# Nanobody replacements at the surface of GrpE

A tyrosine on a β-strand marks the nanobody's site on GrpE, a nucleotide exchange factor from Lactobacillales. Structures and binding effects alike come from computation, not measurement.

Target: ISNIQKRNAKERQDAAKYRSQSLAQNLLNVIDNLERAIASPSESEDAQNLKKGIEMVYESFLYALKEEGIEEIDALDQPFDPTLHHAVQTVPVEEGQEADLVVQVYQKGYKLKDRVLRPAMVIVSQ

Starting nanobody: DVQLQESGGGLVQAGGSLRLSCAASGSISSLNDMGWWRQAPGKEREFVARIKKSGKTYLADSVKGRFTISIDSAENTLALQMNRLKPEDTAVYYCFATTKWDYWGQGTQVTVSS

Modelled complex:
């Protein structure tokens, strides 16, 4: 009974700690789409003004996510970490360069507190 | 904010050369990360090259020894010199720059005929 009660309390704590996980995973595509819209070329003054508005929405969205413990995984120029990063391409290391370094990010990764929601997809030096 | 415009693409025969340029709004020398991606029809985009503000460069294995990435401070452009081109190099080439945001150009088509 004591061991069962301890296990049940742990399960309740985890459920509360990660209650937003399913929603957060579904929202990663929203982040990606907002970034694509911001990155699009601005051809007219009206499009540039709309893009600035989208940037404000994006910033507010990331702030709200951060308040829930959702943050981008550090990747660019970091040592490759297979628990956080997934290599989709490698590049050769020249003499004097560091191996196992993230040299570019293909797709941003996100975590909810200490749980990886989506790894960063990266280009790694070998 | 940064705006990028590529130029220099076109049709070239295998073994030939092309030089791509990417103009950035503002001073290109103040950017930390710049480079090139490419995307062939029906394929995922592929990393081609990156140059850091320090001058350190990284090139994909498929282009190492044939492509050179550089910054032309006098012209305020990022360049990709492409030599000994192969049909497999056929793709849309995108310039990128990273500041607070990742910025991409509209792309320039490179077609290498056999």
């Amino acid at each position: 009974i004591s061991n069962i009660q301890k296990r049940n309390a742990k399960e309740r704590q985890d459920a509360a700690k990660y209650r937003s996980q399913s929603l957060a995973q579904n929202l990663l595509n929203v982040i990606d789409n907002l970034e694509r819209a911001i990155a699009s070329p601005s051809e007219s003054e009206d499009a540039q003004n709309l893009k600035k508005g989208i940037e404000m929405v994006y910033e507010s969205f990331l702030y709200a996510l951060k308040e829930e413990g959702i943050e981008e995984i550090d990747a660019l120029d970091q040592p490759f970490d297979p628990t956080l990063h997934h290599a989709v391409q490698t590049v050769p290391v020249e003499e004097g360069q560091e191996a196992d370094l993230v040299v570019q990010v293909y797709q941003k990764g996100y975590k909810l507190k200490d749980r990886v929601l989506r790894p960063a997809m990266v280009i790694v030096s070998q | 904010d940064v705006q990028l415009q590529e130029s220099g693409g076109g049709l070239v025969q295998a073994g030939g050369s092309l030089r791509l340029s990417c103009a950035a709004s503002g001073s290109i020398s103040s950017l930390n990360d710049m480079g090139w991606w490419r995307q062939a029809p029906g394929k995922e985009r592929e990393f081609v090259a990156r140059i850091k503000k320090s001058g350190k460069t990284y090139l994909a294995d498929s282009v190492k020894g044939r492509f050179t990435i550089s910054i032309d401070s006098a012209e305020n452009t990022l360049a990709l010199q492409m030599n000994r081109l192969k049909p497999e190099d056929t793709a849309v080439y995108y310039c990128f720059a990273t500041t607070k945001w990742d910025y991409w150009g509209q792309g320039t088509q490179v077609t290498v005929s056999s």

Numbering runs sequentially along each chain, without an antibody scheme. Each step alters the template, the best nanobody so far, which stays in place unless bettered.

## Step 1

Q: In CDR2, Lys56 grazes target Gln97, and Thr57 hydrogen-bonds to it through the backbone. What does Lys56→Ile/Thr57→His do?

A: The modelled interface improves, and this becomes the template. His57 keeps the backbone bond and Ile56 has no lasting partner, so the contacts leave the gain unexplained.

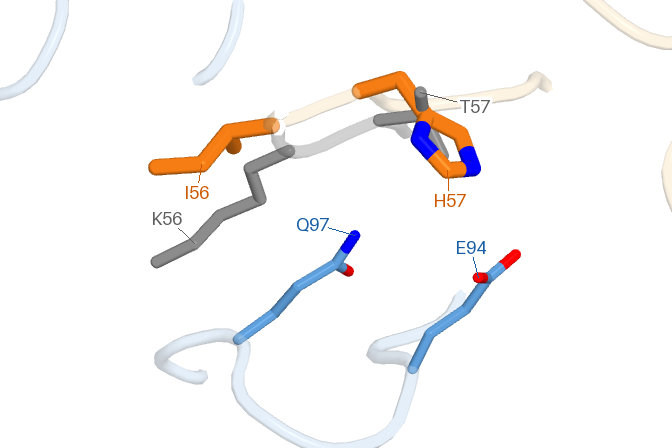
Lys56→Ile/Thr57→His near Glu94 and Gln97, with old side chains gray, new ones orange and target residues blue. Throughout, dashed lines are the polar contacts of just the one model drawn; the discussion ignores those that don't recur across predictions.

## Step 2

Q: CDR3's Asp102 only brushes target Ala39. How does Asp102→Leu fare?

A: Predicted affinity decreases sharply. Leucine finds little to pack against, and framework Glu44 and Arg45 lose their hydrogen bonds to target Tyr106. A hydrophobic side chain here may shift the pose.

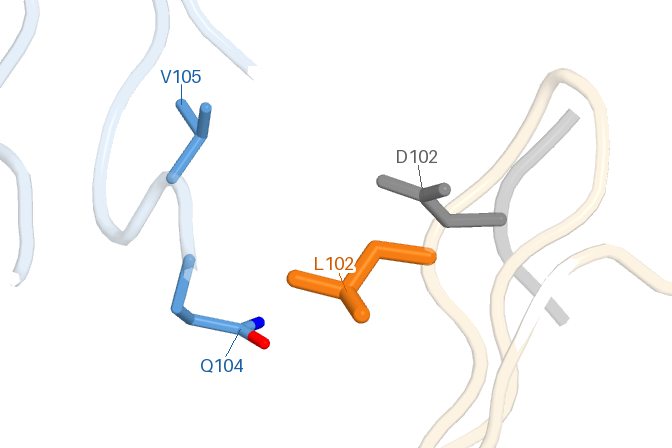
Asp102→Leu beside target Gln104 and Val105.

## Step 3

Q: CDR2's Arg50 forms a salt bridge with target Asp77, packs against Leu76 and Val103, and bonds to the latter's backbone. Binder Tyr58 rests on target Gln97 and Val103. What follows from Arg50→Lys/Tyr58→Leu?

A: The modelled interaction gets weaker. Lys50 bonds to target Val103 and Gln104 but misses Asp77 and Leu76, while Leu58 retains only Val103. Either loss could matter.

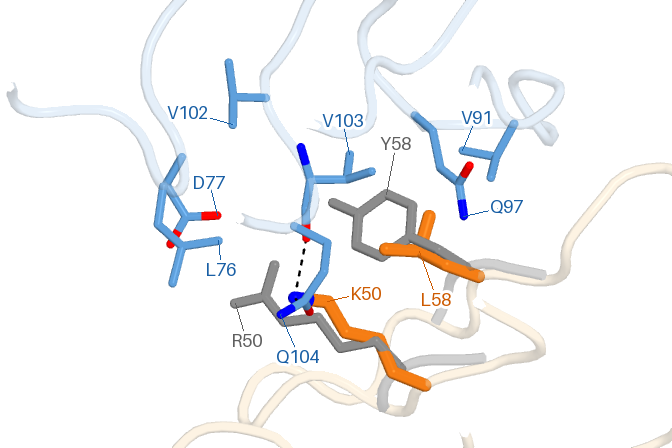
Arg50→Lys/Tyr58→Leu amid target Leu76, Asp77, Gln97, Val103 and Gln104.

## Step 4

Q: Arg50 reaches target Leu76, Asp77 and Val103, and His57's backbone holds Gln97. What about Arg50→Trp/His57→Thr?

A: The pair is predicted to be damaging. Thr57 keeps the backbone bond. Trp50 bonds to target Val103 and packs on Gln104, but the salt bridge and both hydrogen bonds to target Tyr106 disappear. The bulky ring may fit poorly, though the reversion could contribute.

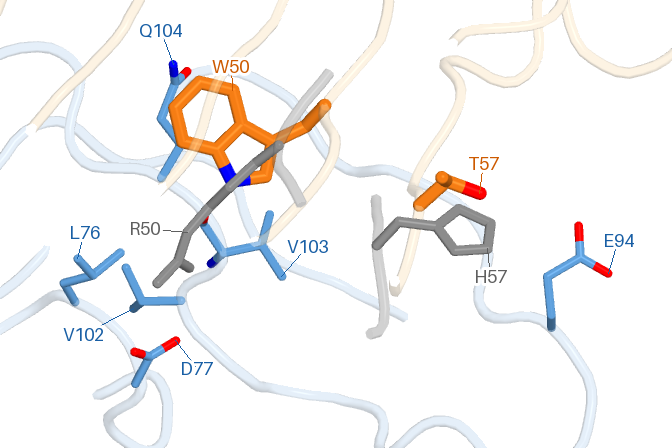
Arg50→Trp/His57→Thr near target Leu76, Asp77, Glu94, Val103 and Gln104.

## Step 5

Q: CDR3's Trp101 lies against the target's helical residues Ile38, Glu55, Tyr58 and Glu59. What is the effect of Trp101→Phe?

A: Predicted affinity increases, giving a new template. Phe101 trades Glu59 for Glu35 and keeps the other partners, while binder Tyr103 gains packing on target Ala39. The smaller ring probably seats better between the helices.

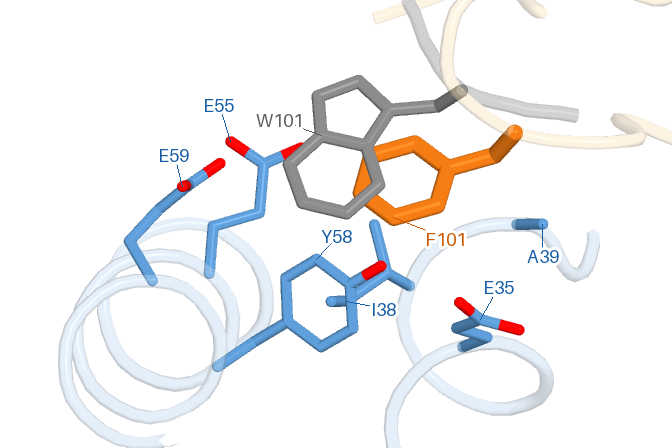
Trp101→Phe among target Glu35, Ile38, Glu55, Tyr58 and Glu59.

## Step 6

Q: CDR1's Leu31 has no regular partner, and His57 bonds to target Gln97. How does Leu31→Phe/His57→Thr compare?

A: The modelled interface deteriorates greatly. Phe31 makes no stable contact and Thr57 keeps the bond, yet binder Phe47 loses its backbone bond to target Gln89. Any effect seems indirect, and neither replacement can be singled out.

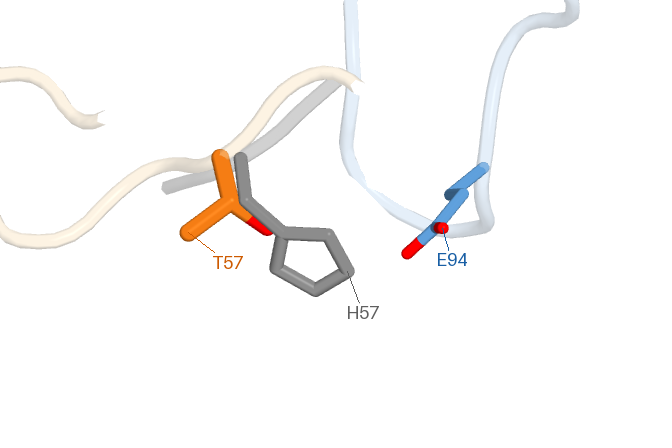
His57→Thr near target Glu94.

## Step 7

Q: CDR1's Asp33 sits close to the like-charged target Asp77, while Asp102 skims target Ala39, Gln104 and Val105. What does Asp33→Ser/Asp102→Glu bring?

A: The combination is predicted to be advantageous and becomes the template. Ser33 removes the charge pairing, the longer Glu102 hydrogen-bonds to target Gln104, and binder Trp104 gains packing on Ala39. Reduced repulsion and better reach may both help.

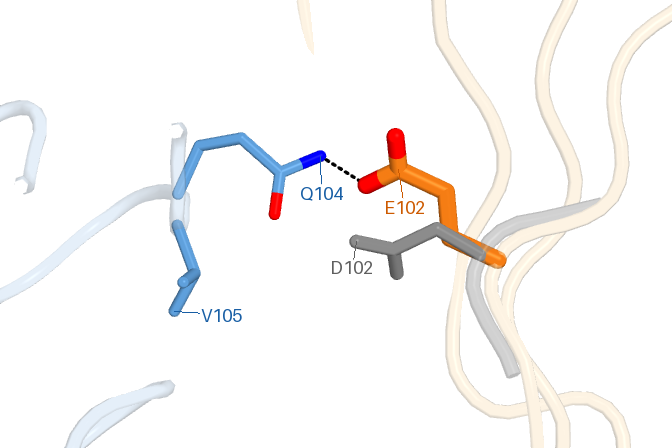
Asp102→Glu beside target Gln104 and Val105.

## Step 8

Q: CDR1's Asn32 lightly touches target Leu76 and Asp77; Phe101 packs on Glu35, Ile38, Glu55 and Tyr58. What happens with Asn32→Phe/Phe101→Tyr?

A: The modelled interaction gets much weaker. No reliable pose emerges, so crowding by the new ring or the added hydroxyl is only a guess.

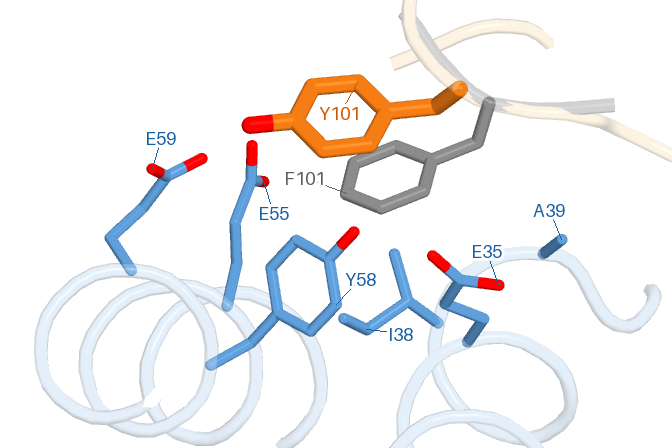
Phe101→Tyr, laid onto the template's pose, near target Glu35, Ile38, Glu55 and Tyr58.

## Step 9

Q: Arg50 engages target Leu76, Asp77 and Val103, and binder Tyr58 covers Val91, Gln97 and Val103. What comes of Arg50→His/Tyr58→Phe?

A: Predicted affinity decreases steeply. Phe58 keeps those partners and adds target Ser125. His50 packs on Val103 and Gln104 without arginine's polar bonds, and binder Glu44 and Arg45 release target Tyr106. The contacts cast more suspicion on histidine.

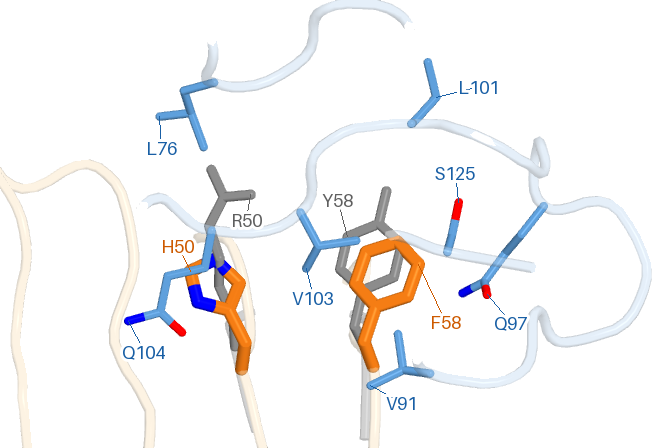
Arg50→His/Tyr58→Phe near target Leu76, Val91, Gln97, Val103 and Gln104.

## Step 10

Q: Phe101 rests on the target's helices, and Glu102 bonds to target Gln104. How does Phe101→Met/Glu102→Pro perform?

A: It is predicted to be severely damaging, and the pose becomes uncertain. Methionine lacks the flat ring, while proline lacks the carboxylate and constrains the loop; either could be responsible.

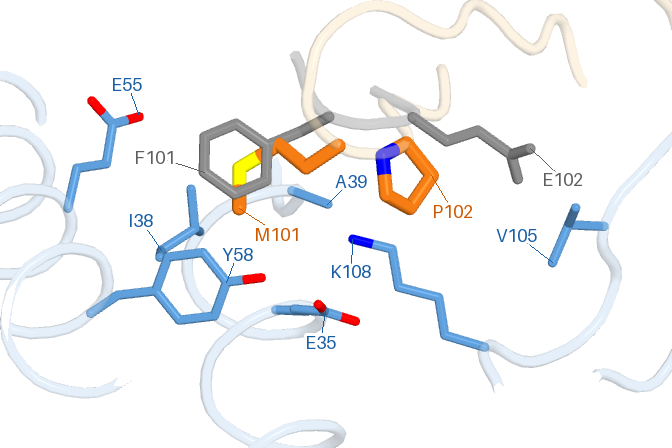
Phe101→Met/Glu102→Pro near target Ile38, Glu55, Tyr58 and Val105.

## Step 11

Q: CDR2's Lys52 forms a salt bridge with target Asp77. What does Lys52→Arg change?

A: The modelled interface deteriorates markedly. Arg52 keeps the bridge and adds packing on Asp77, but binder Trp104 loses target Ala39 and binder Glu44 loses its bond to Tyr106. The larger charged group may displace the nanobody.

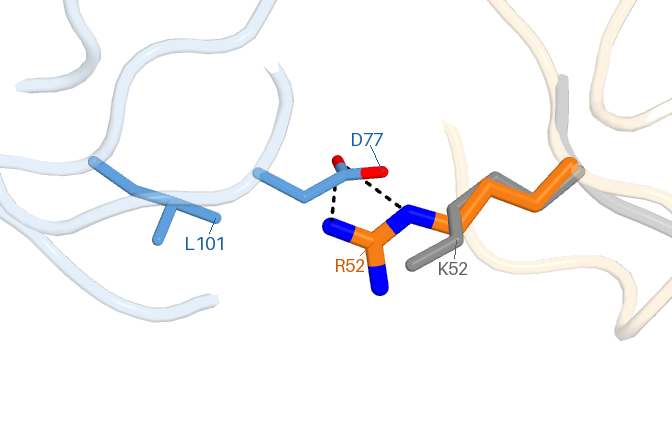
Lys52→Arg beside target Asp77 and Leu101.

## Step 12

Q: With Arg50 bridging to target Asp77 and binder Tyr58 lying on Val91, Gln97 and Val103, what does Arg50→His/Tyr58→Asn do?

A: The modelled interaction gets far weaker. Asn58 touches both valines and hydrogen-bonds to Gln97, but His50 only packs on Val103. Binder Glu44 and Arg45 again let go of target Tyr106, which suggests histidine is the common cause.

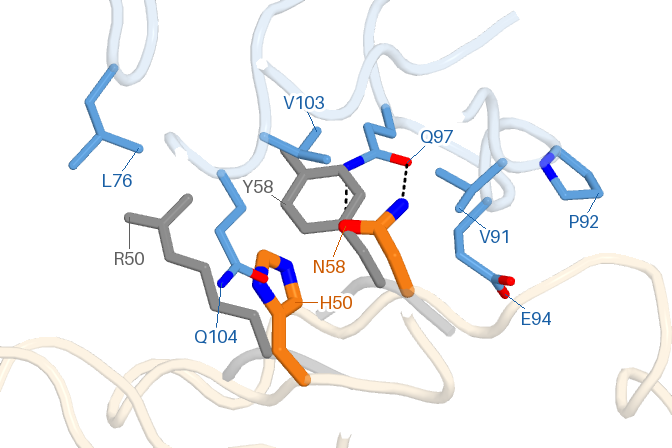
Arg50→His/Tyr58→Asn near target Leu76, Val91, Gln97 and Val103.

## Step 13

Q: Binder Tyr58 packs on target Val91, Gln97 and Val103, and Phe101 on the helices. What results from Tyr58→Pro/Phe101→Trp?

A: Predicted affinity decreases drastically, with no dependable pose to inspect. Proline may distort the CDR2 strand, and tryptophan has already done less well than phenylalanine.

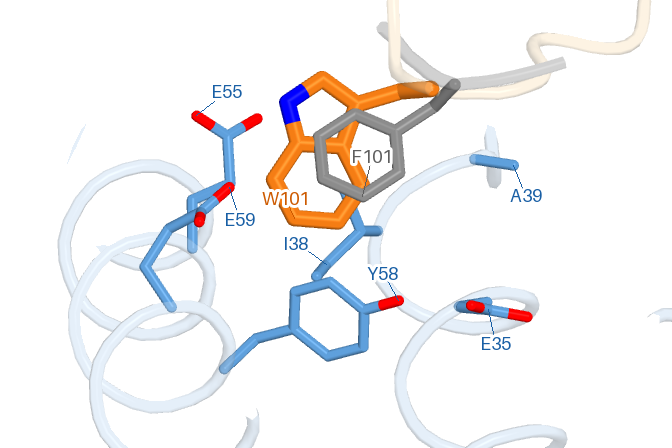
Phe101→Trp near target Glu35, Ile38, Glu55, Tyr58 and Glu59.

## Step 14

Q: Glu102 hydrogen-bonds to target Gln104. How does Glu102→Asn fare?

A: The replacement is predicted to be highly damaging. Asn102 merely skirts Gln104, binder Arg45 loses target Tyr106, and binder Phe47 loses its bond to Gln89. Aspartate is equally short yet serves in earlier templates, so negative charge probably matters.

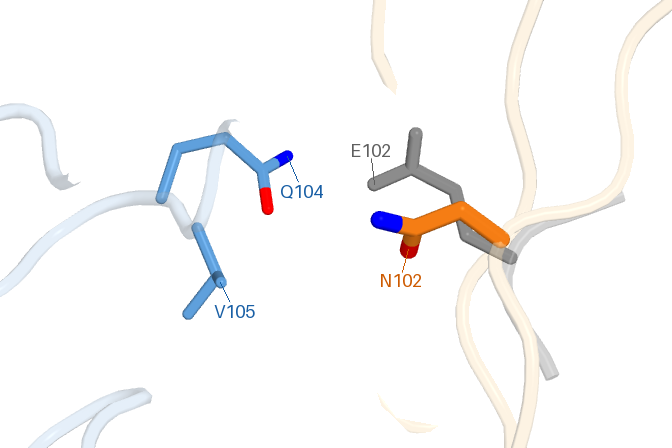
Glu102→Asn beside target Gln104 and Val105.

## Step 15

Q: Binder Tyr58 contacts target Val91, Gln97 and Val103. What does Tyr58→Phe do alone?

A: It is predicted to be tolerated, and the template stays. Phe58 keeps Gln97 and Val103 and exchanges Val91 for target Leu101. The hydroxyl appears dispensable, which points to His50 as the problem in step 9.

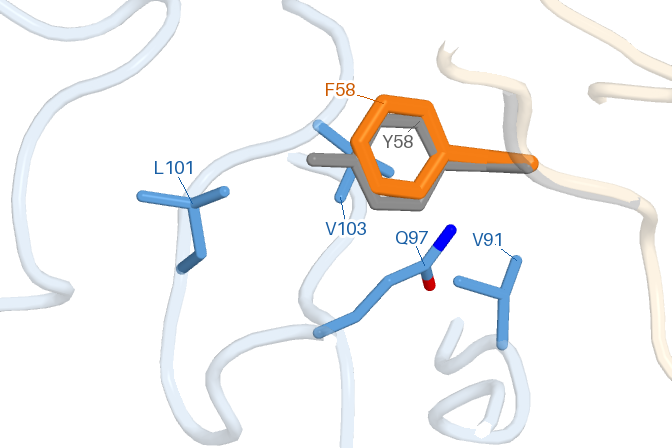
Tyr58→Phe among target Val91, Gln97, Leu101 and Val103.

## Step 16

Q: Arg50 contacts target Leu76, Asp77 and Val103, while CDR3's Tyr103 packs on target Ala39. What about Arg50→Ser/Tyr103→His?

A: Predicted affinity is essentially unchanged, so the template is retained. Ser50 hardly reaches the target, and the hydrogen bonds to target Tyr106 vanish. However, His103 bonds to Ala39's backbone, binder Asn32 to target Asp77, and binder Asp1 and Gln3 to target Ser42's backbone. These gains may compensate, so arginine's salt bridge is not indispensable.

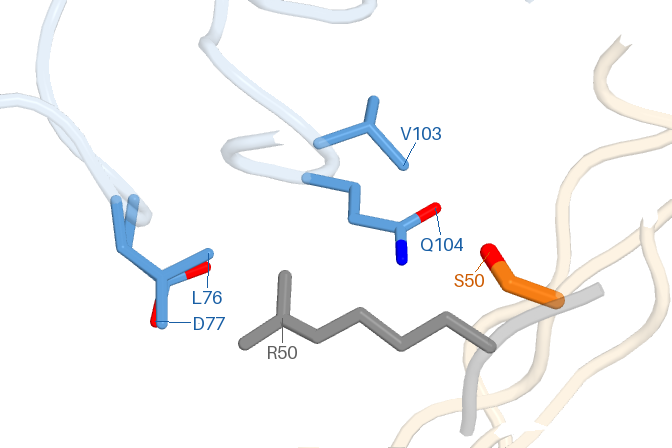
Arg50→Ser near target Leu76, Asp77, Val103 and Gln104.

## Step 17

Q: Phe101 packs on target Glu35, Ile38, Glu55 and Tyr58. What does Phe101→Trp do in this template?

A: The modelled interaction gets weaker. Trp101 swaps Glu35 for Glu59, and its neighbours lose contacts: Lys100 with target Glu55, Glu102 with Gln104, and Tyr103 with Ala39. The larger ring probably pushes CDR3 out of position, consistent with step 5.

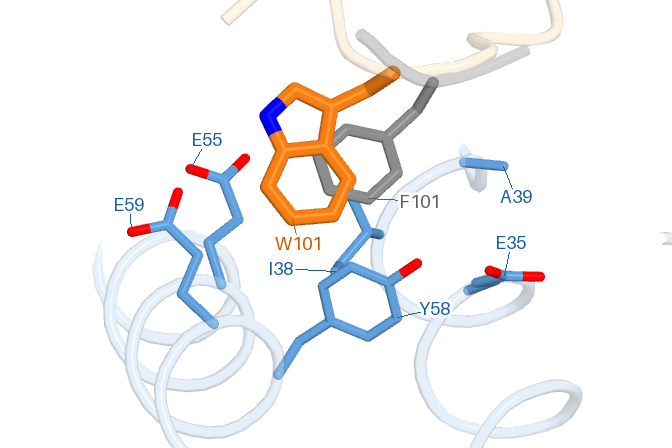
Phe101→Trp among target Glu35, Ile38, Glu55, Tyr58 and Glu59.

## What the target wants

The best design comes from step 7 and carries Asp33→Ser/Lys56→Ile/Thr57→His/Trp101→Phe/Asp102→Glu. Its modelled interface is confident and greatly improved over the start.

Final nanobody: DVQLQESGGGLVQAGGSLRLSCAASGSISSLNSMGWWRQAPGKEREFVARIKKSGIHYLADSVKGRFTISIDSAENTLALQMNRLKPEDTAVYYCFATTKFEYWGQGTQVTVSS

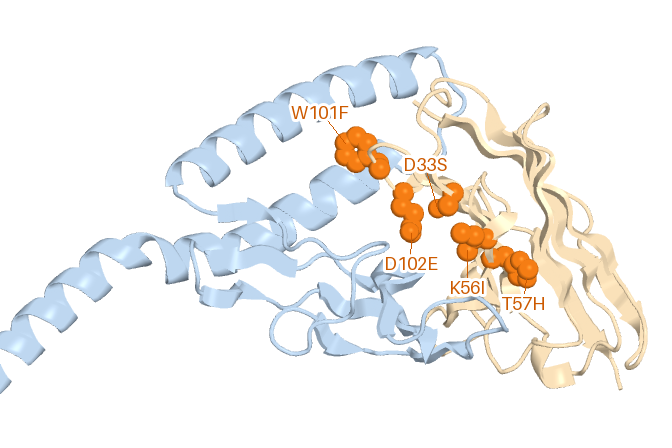
The final complex, with GrpE pale blue, the nanobody pale orange and side chains that differ from the start as orange spheres.

In CDR3, the predictions favor phenylalanine over tryptophan at 101, against target Glu35, Ile38, Glu55 and Tyr58. They favor an acid at 102, where glutamate reaches target Gln104; leucine and asparagine are best avoided. Binder Lys100 pairs with the helical glutamates, and Tyr103 and Trp104 cover target Ala39.

Near target Asp77, the predictions favor lysine over arginine at 52 and arginine over histidine at 50, although Ser50 is tolerated together with His103. Removing the acid at 33 may also help. Either tyrosine or phenylalanine suits 58, over target Val103. Ile56 and His57 are favored as a pair, and neither proline-containing variant gives a reliable pose.

The framework carries much of the remaining interface: Trp37, Glu44 and Arg45 hold target Tyr106, while Phe47 lies on Val91, Gln104 and Ile123. Loop replacements that loosen these contacts usually lower predicted affinity.